Editing a nanobody against ribosome modulation factor

The surface this nanobody covered on ribosome modulation factor, from Gammaproteobacteria, was mainly one helix and the loop leading into it, where acidic side chains lay among aromatic ones. Every structure and binding outcome here was computed, and none was measured.

Target: MKTLRRDTIPDDEYTIVDYGWDDRLEGKRKSDNPYPINNWKHYEWEKGWDQAEASLGGQSDSGPPNTQH

Starting nanobody: EVQLVESGGGLVEAGGSLRLSCVASGLTLSLYNMAWFRQVPGQEREFVSHISYTGSSTYYADSVKGRFTISRDNAKNAMYLQMNELKPDDTAVYYCAASLYRLQLIKSVEDADFWGQGTQVTVSS

Co-folded model of the target and the binder:
């Protein structure tokens, strides 16, 4: 995810959903969610992850075969 | 197959205006950050402008700030660059670009995942 060579968009211009989206593209599994289940950010991260998964057609990029998300 | 297609380039006198369009197929632009770059022969592609996938954040190169406006129309799956107060130094091939990553500011060639074929803008004095 992190890039060493570029100006990043300021944190206040993107959301936890956006982190979930980019994490999915980096190959993180839904179970790699960095937020505990009692944190509202947990569910926003999952939302972004699910959006990216759907945009990719829901295939093996999520790691080993896993039908639960 | 993803295609980005630029249009709206042409010949214009200094001080004039042009509006460039970038239309996508195979890619839903409302999901992705977009940018404009330009290139003069013999030079590397140069950042012009970036717009976030929501349209809420925009960035401009200092050389175009105040004269160019980036926008998007998600219903038409399109992005635009309104170029006002054109100068001969704005003469270049203009490219649209997209990144798959939402945290990515598209400021260098390596930041983009998709590119259009370019449209020529020529500003005469």
């Amino acid at each position: 995810m992190k890039t060493l060579r570029r100006d990043t968009i300021p944190d206040d211009e993107y959301t936890i959903v956006d982190y979930g989206w980019d994490d999915r593209l980096e190959g993180k599994r839904k179970s790699d969610n960095p937020y505990p289940i009692n944190n509202w950010k947990h569910y926003e991260w999952e939302k972004g992850w699910d959006q990216a998964e759907a945009s990719l057609g829901g295939q093996s990029d999520s790691g080993p075969p896993n039908t639960q998300h | 197959e993803v295609q980005l297609v630029e249009s709206g380039g042409g010949l214009v006198e200094a001080g004039g205006s042009l509006r460039l369009s970038c239309v996508a197929s195979g890619l839903t632009l409302s999901l992705y950050n977009m940018a404009w770059f330009r290139q003069v022969p013999g030079q590397e592609r140069e950042f012009v402008s970036h717009i976030s996938y929501t349209g809420s954040s925009t960035y401009y190169a200092d050389s175009v700030k105040g004269r160019f406006t980036i926008s998007r129309d998600n219903a038409k799956n399109a992005m635009y660059l309104q170029m006002n107060e054109l100068k001969p130094d704005d003469t270049a091939v203009y490219y649209c670009a997209a990144s798959l990553y939402r945290l990515q500011l598209i400021k260098s060639v390596e930041d983009a995942d998709f590119w259009g074929q370019g449209t020529q803008v020529t500003v005469s004095s």

Numbering runs sequentially along each chain, with no antibody scheme. All edits were to the binder, and each mutant was made from the template, the best design so far, which changed only when beaten.

The H50W, R102H, L103F, E110D mutant was predicted to leave the binder far less able to bind. In the template's CDR3, R102 formed a salt bridge with target D18, and L103 nestled against target Y14, D18, Y19 and D22, while H50 and E110 made little contact. No reliable pose emerged, probably because that central pair was disturbed.

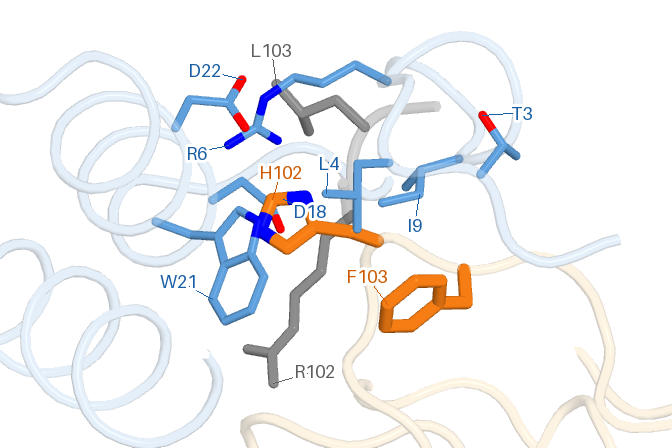
R102H and L103F near target D18, W21 and D22, with old side chains gray, new ones orange and target residues blue. Here and below, any dashes link polar atoms that lie close in one sampled model; the text counts only contacts that most of the models share.

The Y53F, L100V mutant showed far poorer predicted binding. Y53 in CDR2 had hydrogen-bonded to target D18, and L100 had a backbone hydrogen bond with target W21. Losing the tyrosine hydroxyl may explain why the binder found no convincing position, although the valine could share the blame.

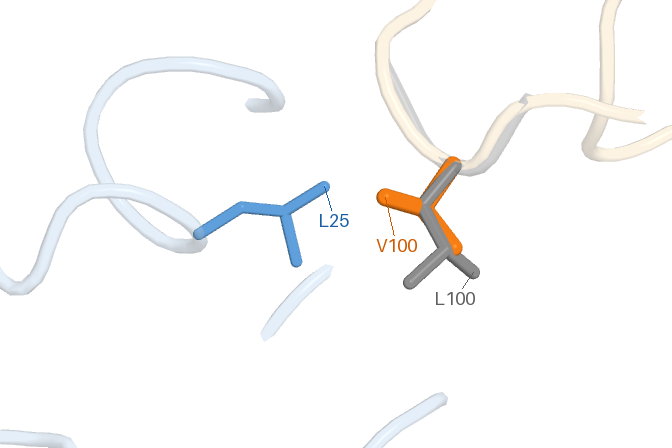
L100V overlaid on the earlier pose, by target L25.

With S57F and L105N, modelled association deteriorated sharply. S57 had hydrogen-bonded to target E13 and L105 had rested on target D7, so both edits altered contacts with the target's loop. The resulting complex was too uncertain to interpret.

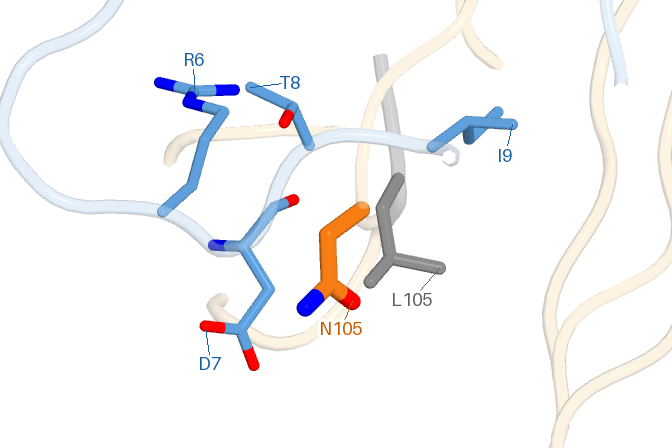
L105N overlaid on the earlier pose, by target D7 and T8.

Given Y32H, S52R, Q104R and L105R, the binder was expected to bind more strongly. H32 kept the tyrosine's contact with target W21. Where serine had made no lasting contact, R52 lay against target E13 and Y14 and formed a salt bridge with D18. Binder positions 104 and 105 left target R6 and D7 for backbone hydrogen bonds with Y14, and R105 paired with target E13. The pose shifted and S57 lost its hydrogen bond, but pairing arginines with carboxylates plausibly outweighed that. This became the template.

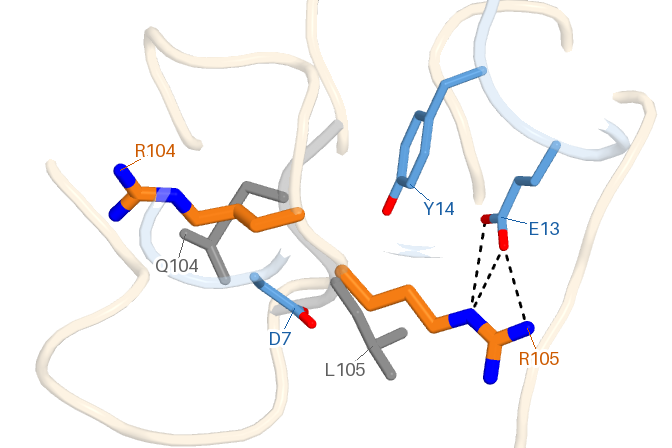
Q104R and L105R near target D7, E13 and Y14, with the old binder overlaid on the new pose.

The Y53H, Y101R, L103F, R104F mutant was predicted to be about as able to bind. H53 still hydrogen-bonded to target D18, while R101 lost the tyrosine's bond to target E26 and approached the like-charged target R6. In a shifted pose, F103 reached target T8 and I9, and F104 met target R6. New loop contacts may have offset the losses, which included R105's salt bridge.

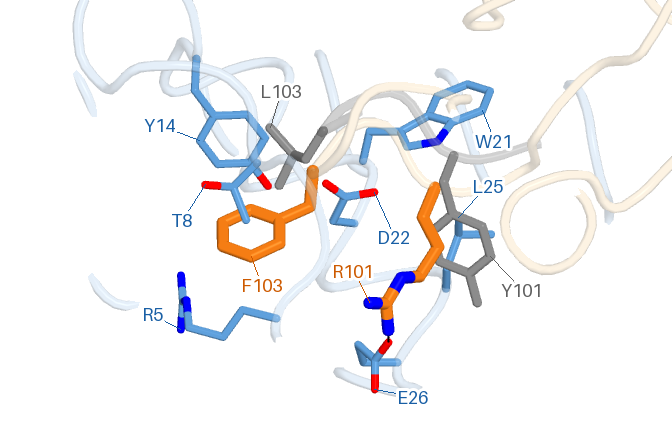
L103F and Y101R near target T8, Y14, L25 and E26.

The L31G, R52W, L100D, D113Q mutant showed much poorer computed binding, without a dependable pose. It removed the L31 side chain from target W21, took away the charge paired with target D18, and put a carboxylate near an acidic helix. Any of these could have hurt; D113 had made no regular contact.

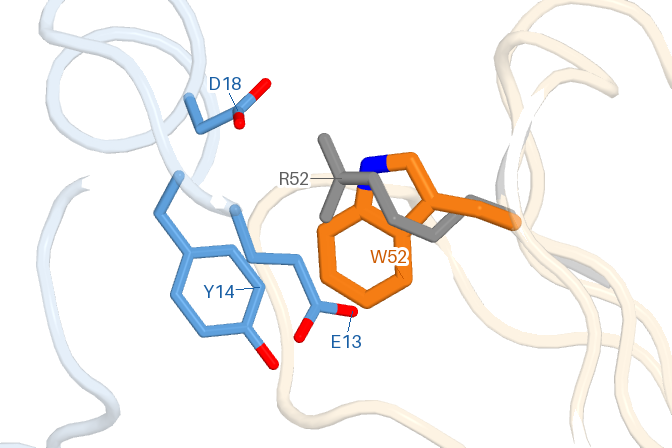
R52W overlaid on the earlier pose, by target E13, Y14 and D18.

With L31F, R52D, R105L and A112V, predicted association fell steeply. The arginines paired with target D18 and E13 were both gone, and D52 presumably faced repulsion from those acids, although no trustworthy pose was available to confirm it.

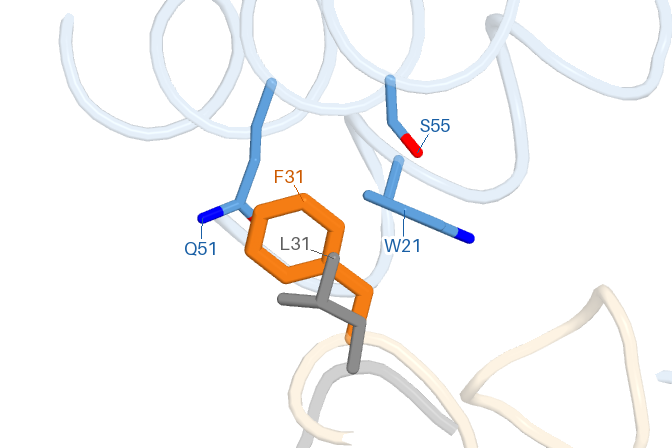
L31F near target W21, Q51 and S55.

Edited by L103W and R105H, the binder was expected to bind less strongly. W103 lost leucine's packing with target D18 and Y19 and reached toward target L4, R5 and T8. H105 traded the salt bridge with target E13 for a hydrogen bond to D11. The pose moved, and the new contacts apparently did not repay the old.

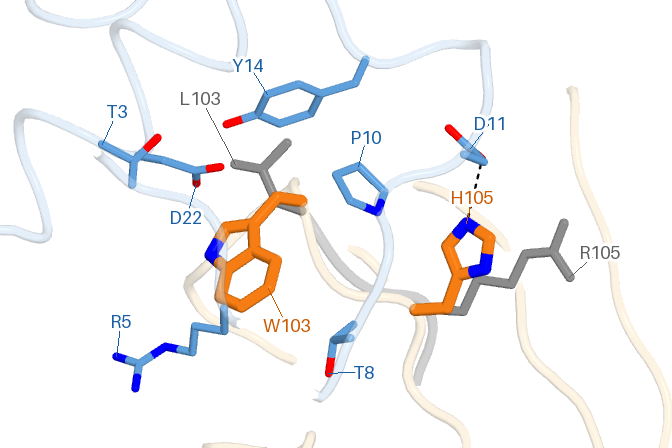
L103W and R105H near target R5, T8, D11 and Y14.

The L31F, R102L mutant was predicted to be less able to bind. F31 kept target W21 and added Q51. L102 preserved arginine's packing against target D18 and W21, but lost the salt bridge to D18 and the hydrogen bond to Q51, suggesting that packing alone was no substitute for the charged tip.

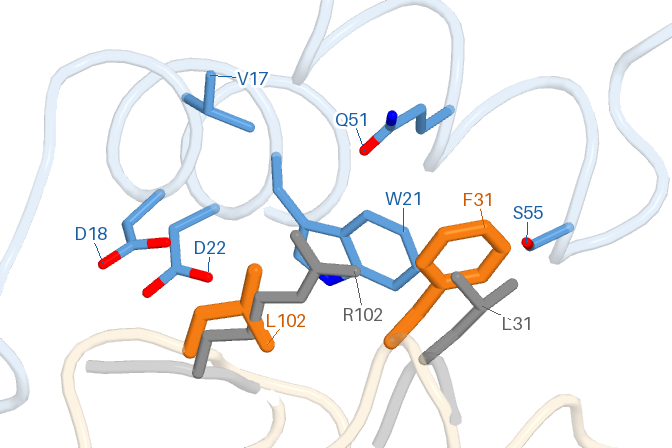
R102L and L31F near target D18, W21 and Q51.

The S57Y, V109P mutant showed better predicted binding. S57 had been out of steady contact, whereas the longer Y57 lay against target D12 and E13 and hydrogen-bonded to D12. R104 lost its backbone bond to target Y14. Position 109 stayed off the interface, making tyrosine the likelier cause, though it was not tested alone. Both edits entered the template.

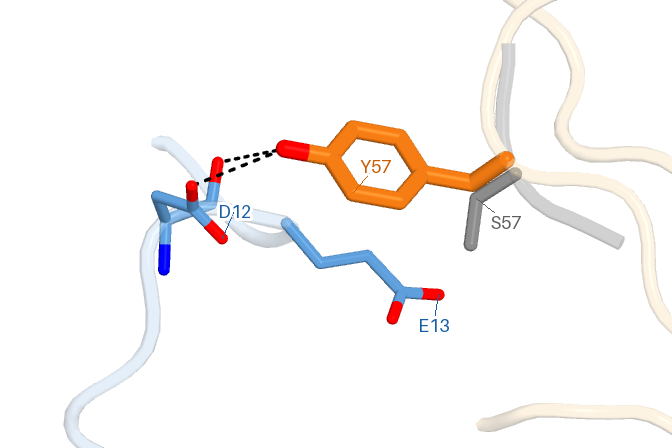
S57Y beside target D12 and E13.

With Y53R and R102N, modelled association deteriorated greatly, leaving no credible pose. Both original residues had gripped target D18. An arginine at 53 evidently could not stand in for the one at 102, so placement seemed to matter beyond net charge.

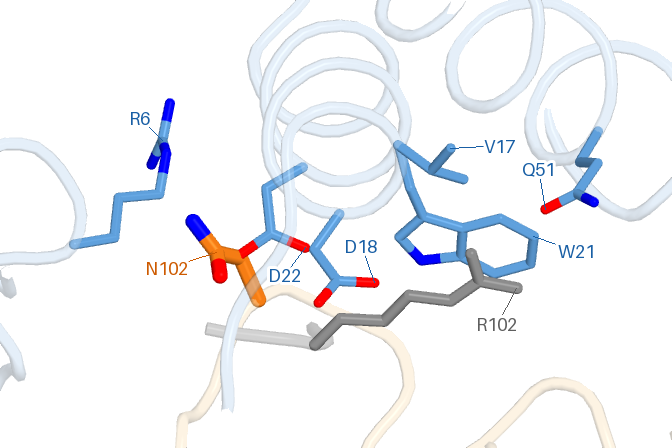
R102N overlaid on the earlier pose, by target D18, W21 and Q51.

After L31N and L103G, the binder was expected to bind more weakly. N31 still touched target W21. G103 kept the backbone hydrogen bond to target D22 but lost all of leucine's packing, including against target Y14 and Y19, which was the likely cost.

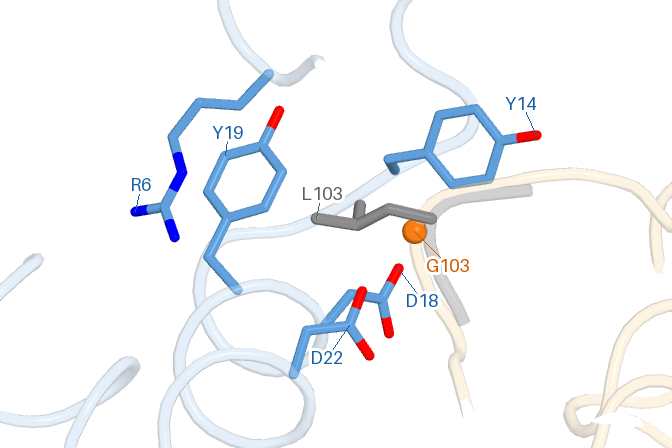
L103G near target Y14, D18, Y19 and D22.

The L31Y, H32Y, R52S, R105L mutant was predicted to leave the binder less able to bind. Both CDR1 tyrosines maintained contact with target W21, but reverting the arginines removed the salt bridges to target D18 and E13. The binder shifted, returning L105 to target D7 and breaking the hydrogen bonds of Y57 and Y59. The arginines may therefore have helped position their neighbours.

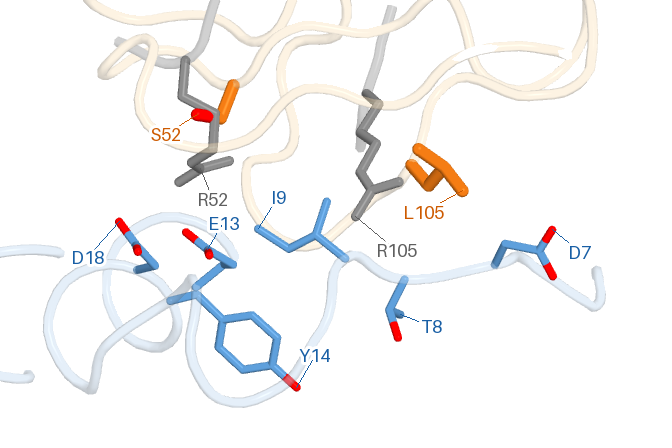
R105L and R52S near target D7, E13 and D18.

The L31M, Y57R, Y59R, R104W mutant showed poorer computed binding. M31 stayed on target W21, and position 104 still only grazed the target. R57 and R59 formed salt bridges with target D12 and E13, where the tyrosines had packed and hydrogen-bonded. These contacts did not readily explain the decline.

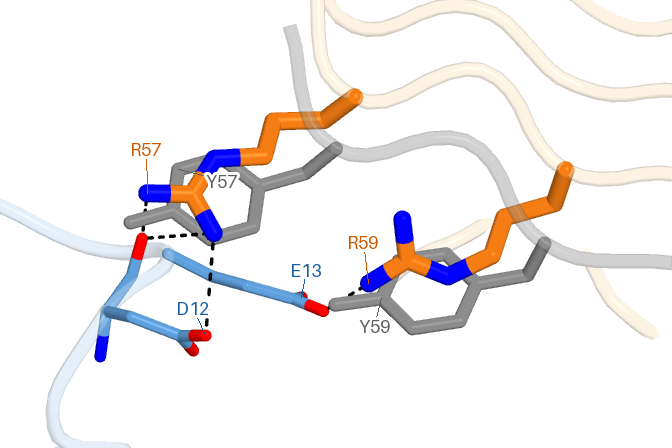
Y57R and Y59R beside target D12 and E13.

With Y53W, Y59G, Y101G and R104Y, predicted association worsened drastically. The glycines gave up Y59's hold on target E13 and nearly all of Y101's on target D22, L25 and E26. Y104 met target R6, and W53 still bonded to target D18, but R102 lost its salt bridge there, perhaps crowded by the larger ring.

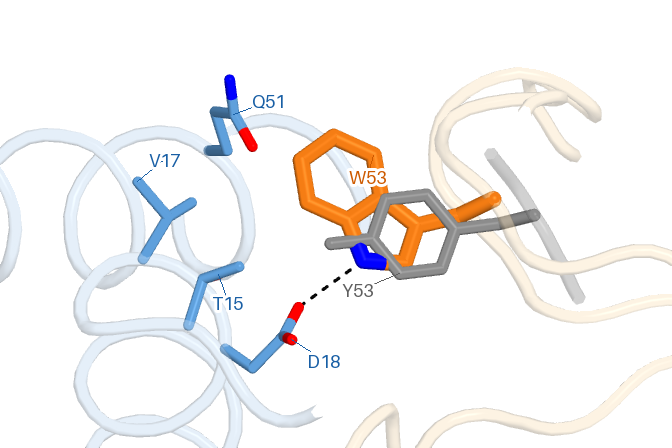
Y53W near target V17 and D18.

Given R102G and L103I, the binder was expected to bind far less strongly, and it could not be placed reliably. Glycine erased the side chain spanning target D18, W21 and Q51, while the beta-branched isoleucine may have fitted leucine's site poorly.

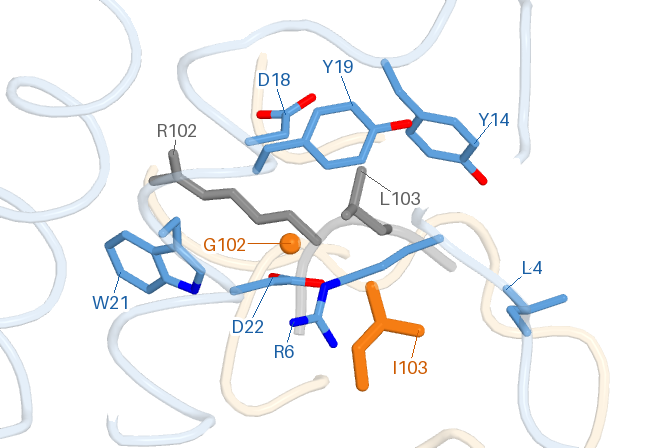
R102G and L103I overlaid on the earlier pose, by target Y14, D18 and W21.

The Y101F, P109S mutant was predicted to be roughly as able to bind. F101 kept the packing against target D22, L25 and E26 without the hydrogen bond to E26, so the hydroxyl looked dispensable. Position 109 remained out of contact, and Y57 lost its bond to target D12 at no evident cost.

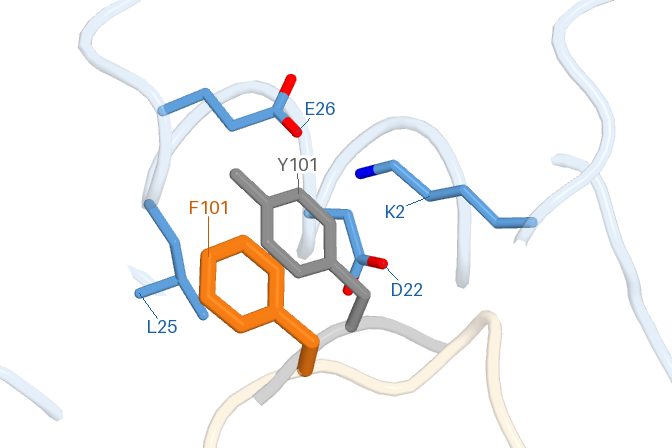
Y101F beside target D22, L25 and E26.

The Y101V, E110D mutant showed essentially unchanged predicted binding. Valine let go of target E26 but still covered D22 and L25, suggesting that a modest hydrophobic group sufficed. Neither acid at binder position 110 engaged the target.

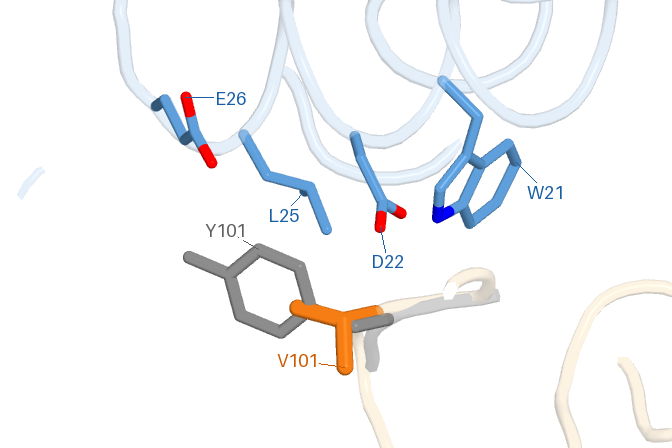
Y101V near target D22, L25 and E26.

With H32R and L103K, modelled association deteriorated severely. R32 stayed on target W21 and exchanged contact with target L56 for a hydrogen bond to S55. K103 touched the same residues as leucine, but Y57 came off target D12 and Y101 lost its bond to target E26. Those changes hardly explained so large a drop; partly burying lysine's charge was one possible cause.

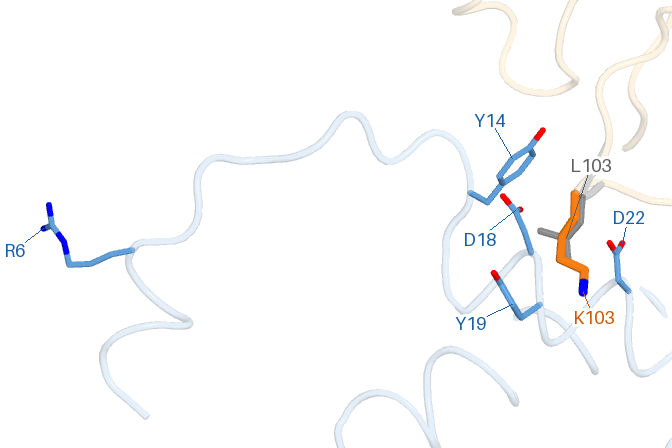
L103K among target Y14, D18, Y19 and D22.

The best design carried Y32H, S52R, S57Y, Q104R, L105R and V109P. It was predicted to bind far better than the start, with moderate confidence in its interface.

Final nanobody: EVQLVESGGGLVEAGGSLRLSCVASGLTLSLHNMAWFRQVPGQEREFVSHIRYTGSYTYYADSVKGRFTISRDNAKNAMYLQMNELKPDDTAVYYCAASLYRLRRIKSPEDADFWGQGTQVTVSS

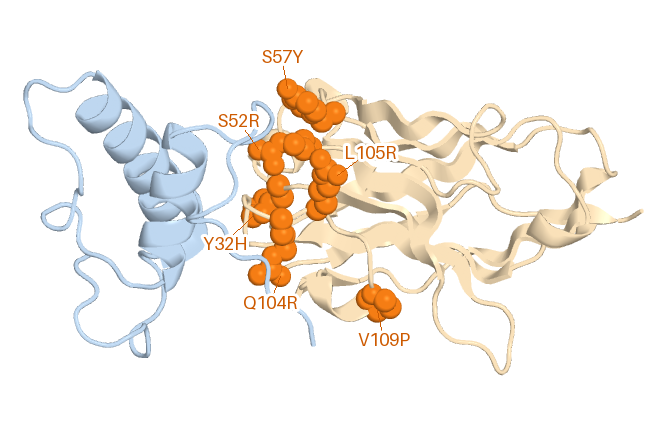
The final complex, with the target pale blue, the binder pale orange and side chains changed from the start as orange spheres.

The predictions favored a binder built around target D18, with arginines at binder positions 52 and 102 and a hydrogen-bond donor such as tyrosine at 53. They also favored leucine at 103 against target Y14 and Y19, arginine at 105 facing target E13, tyrosines at 57 and 59 along the acidic loop, and packing from 31 and 32 onto target W21. Binder position 101 accepted tyrosine, phenylalanine or valine, and 109 and 110 seemed permissive.

Because edits always came in groups, these preferences remained inferences. The changes to avoid appeared to be replacing the salt-bridging arginines, cutting packing residues down to glycine, putting tryptophan or lysine at 103, and adding positive charge indiscriminately to match an acidic surface.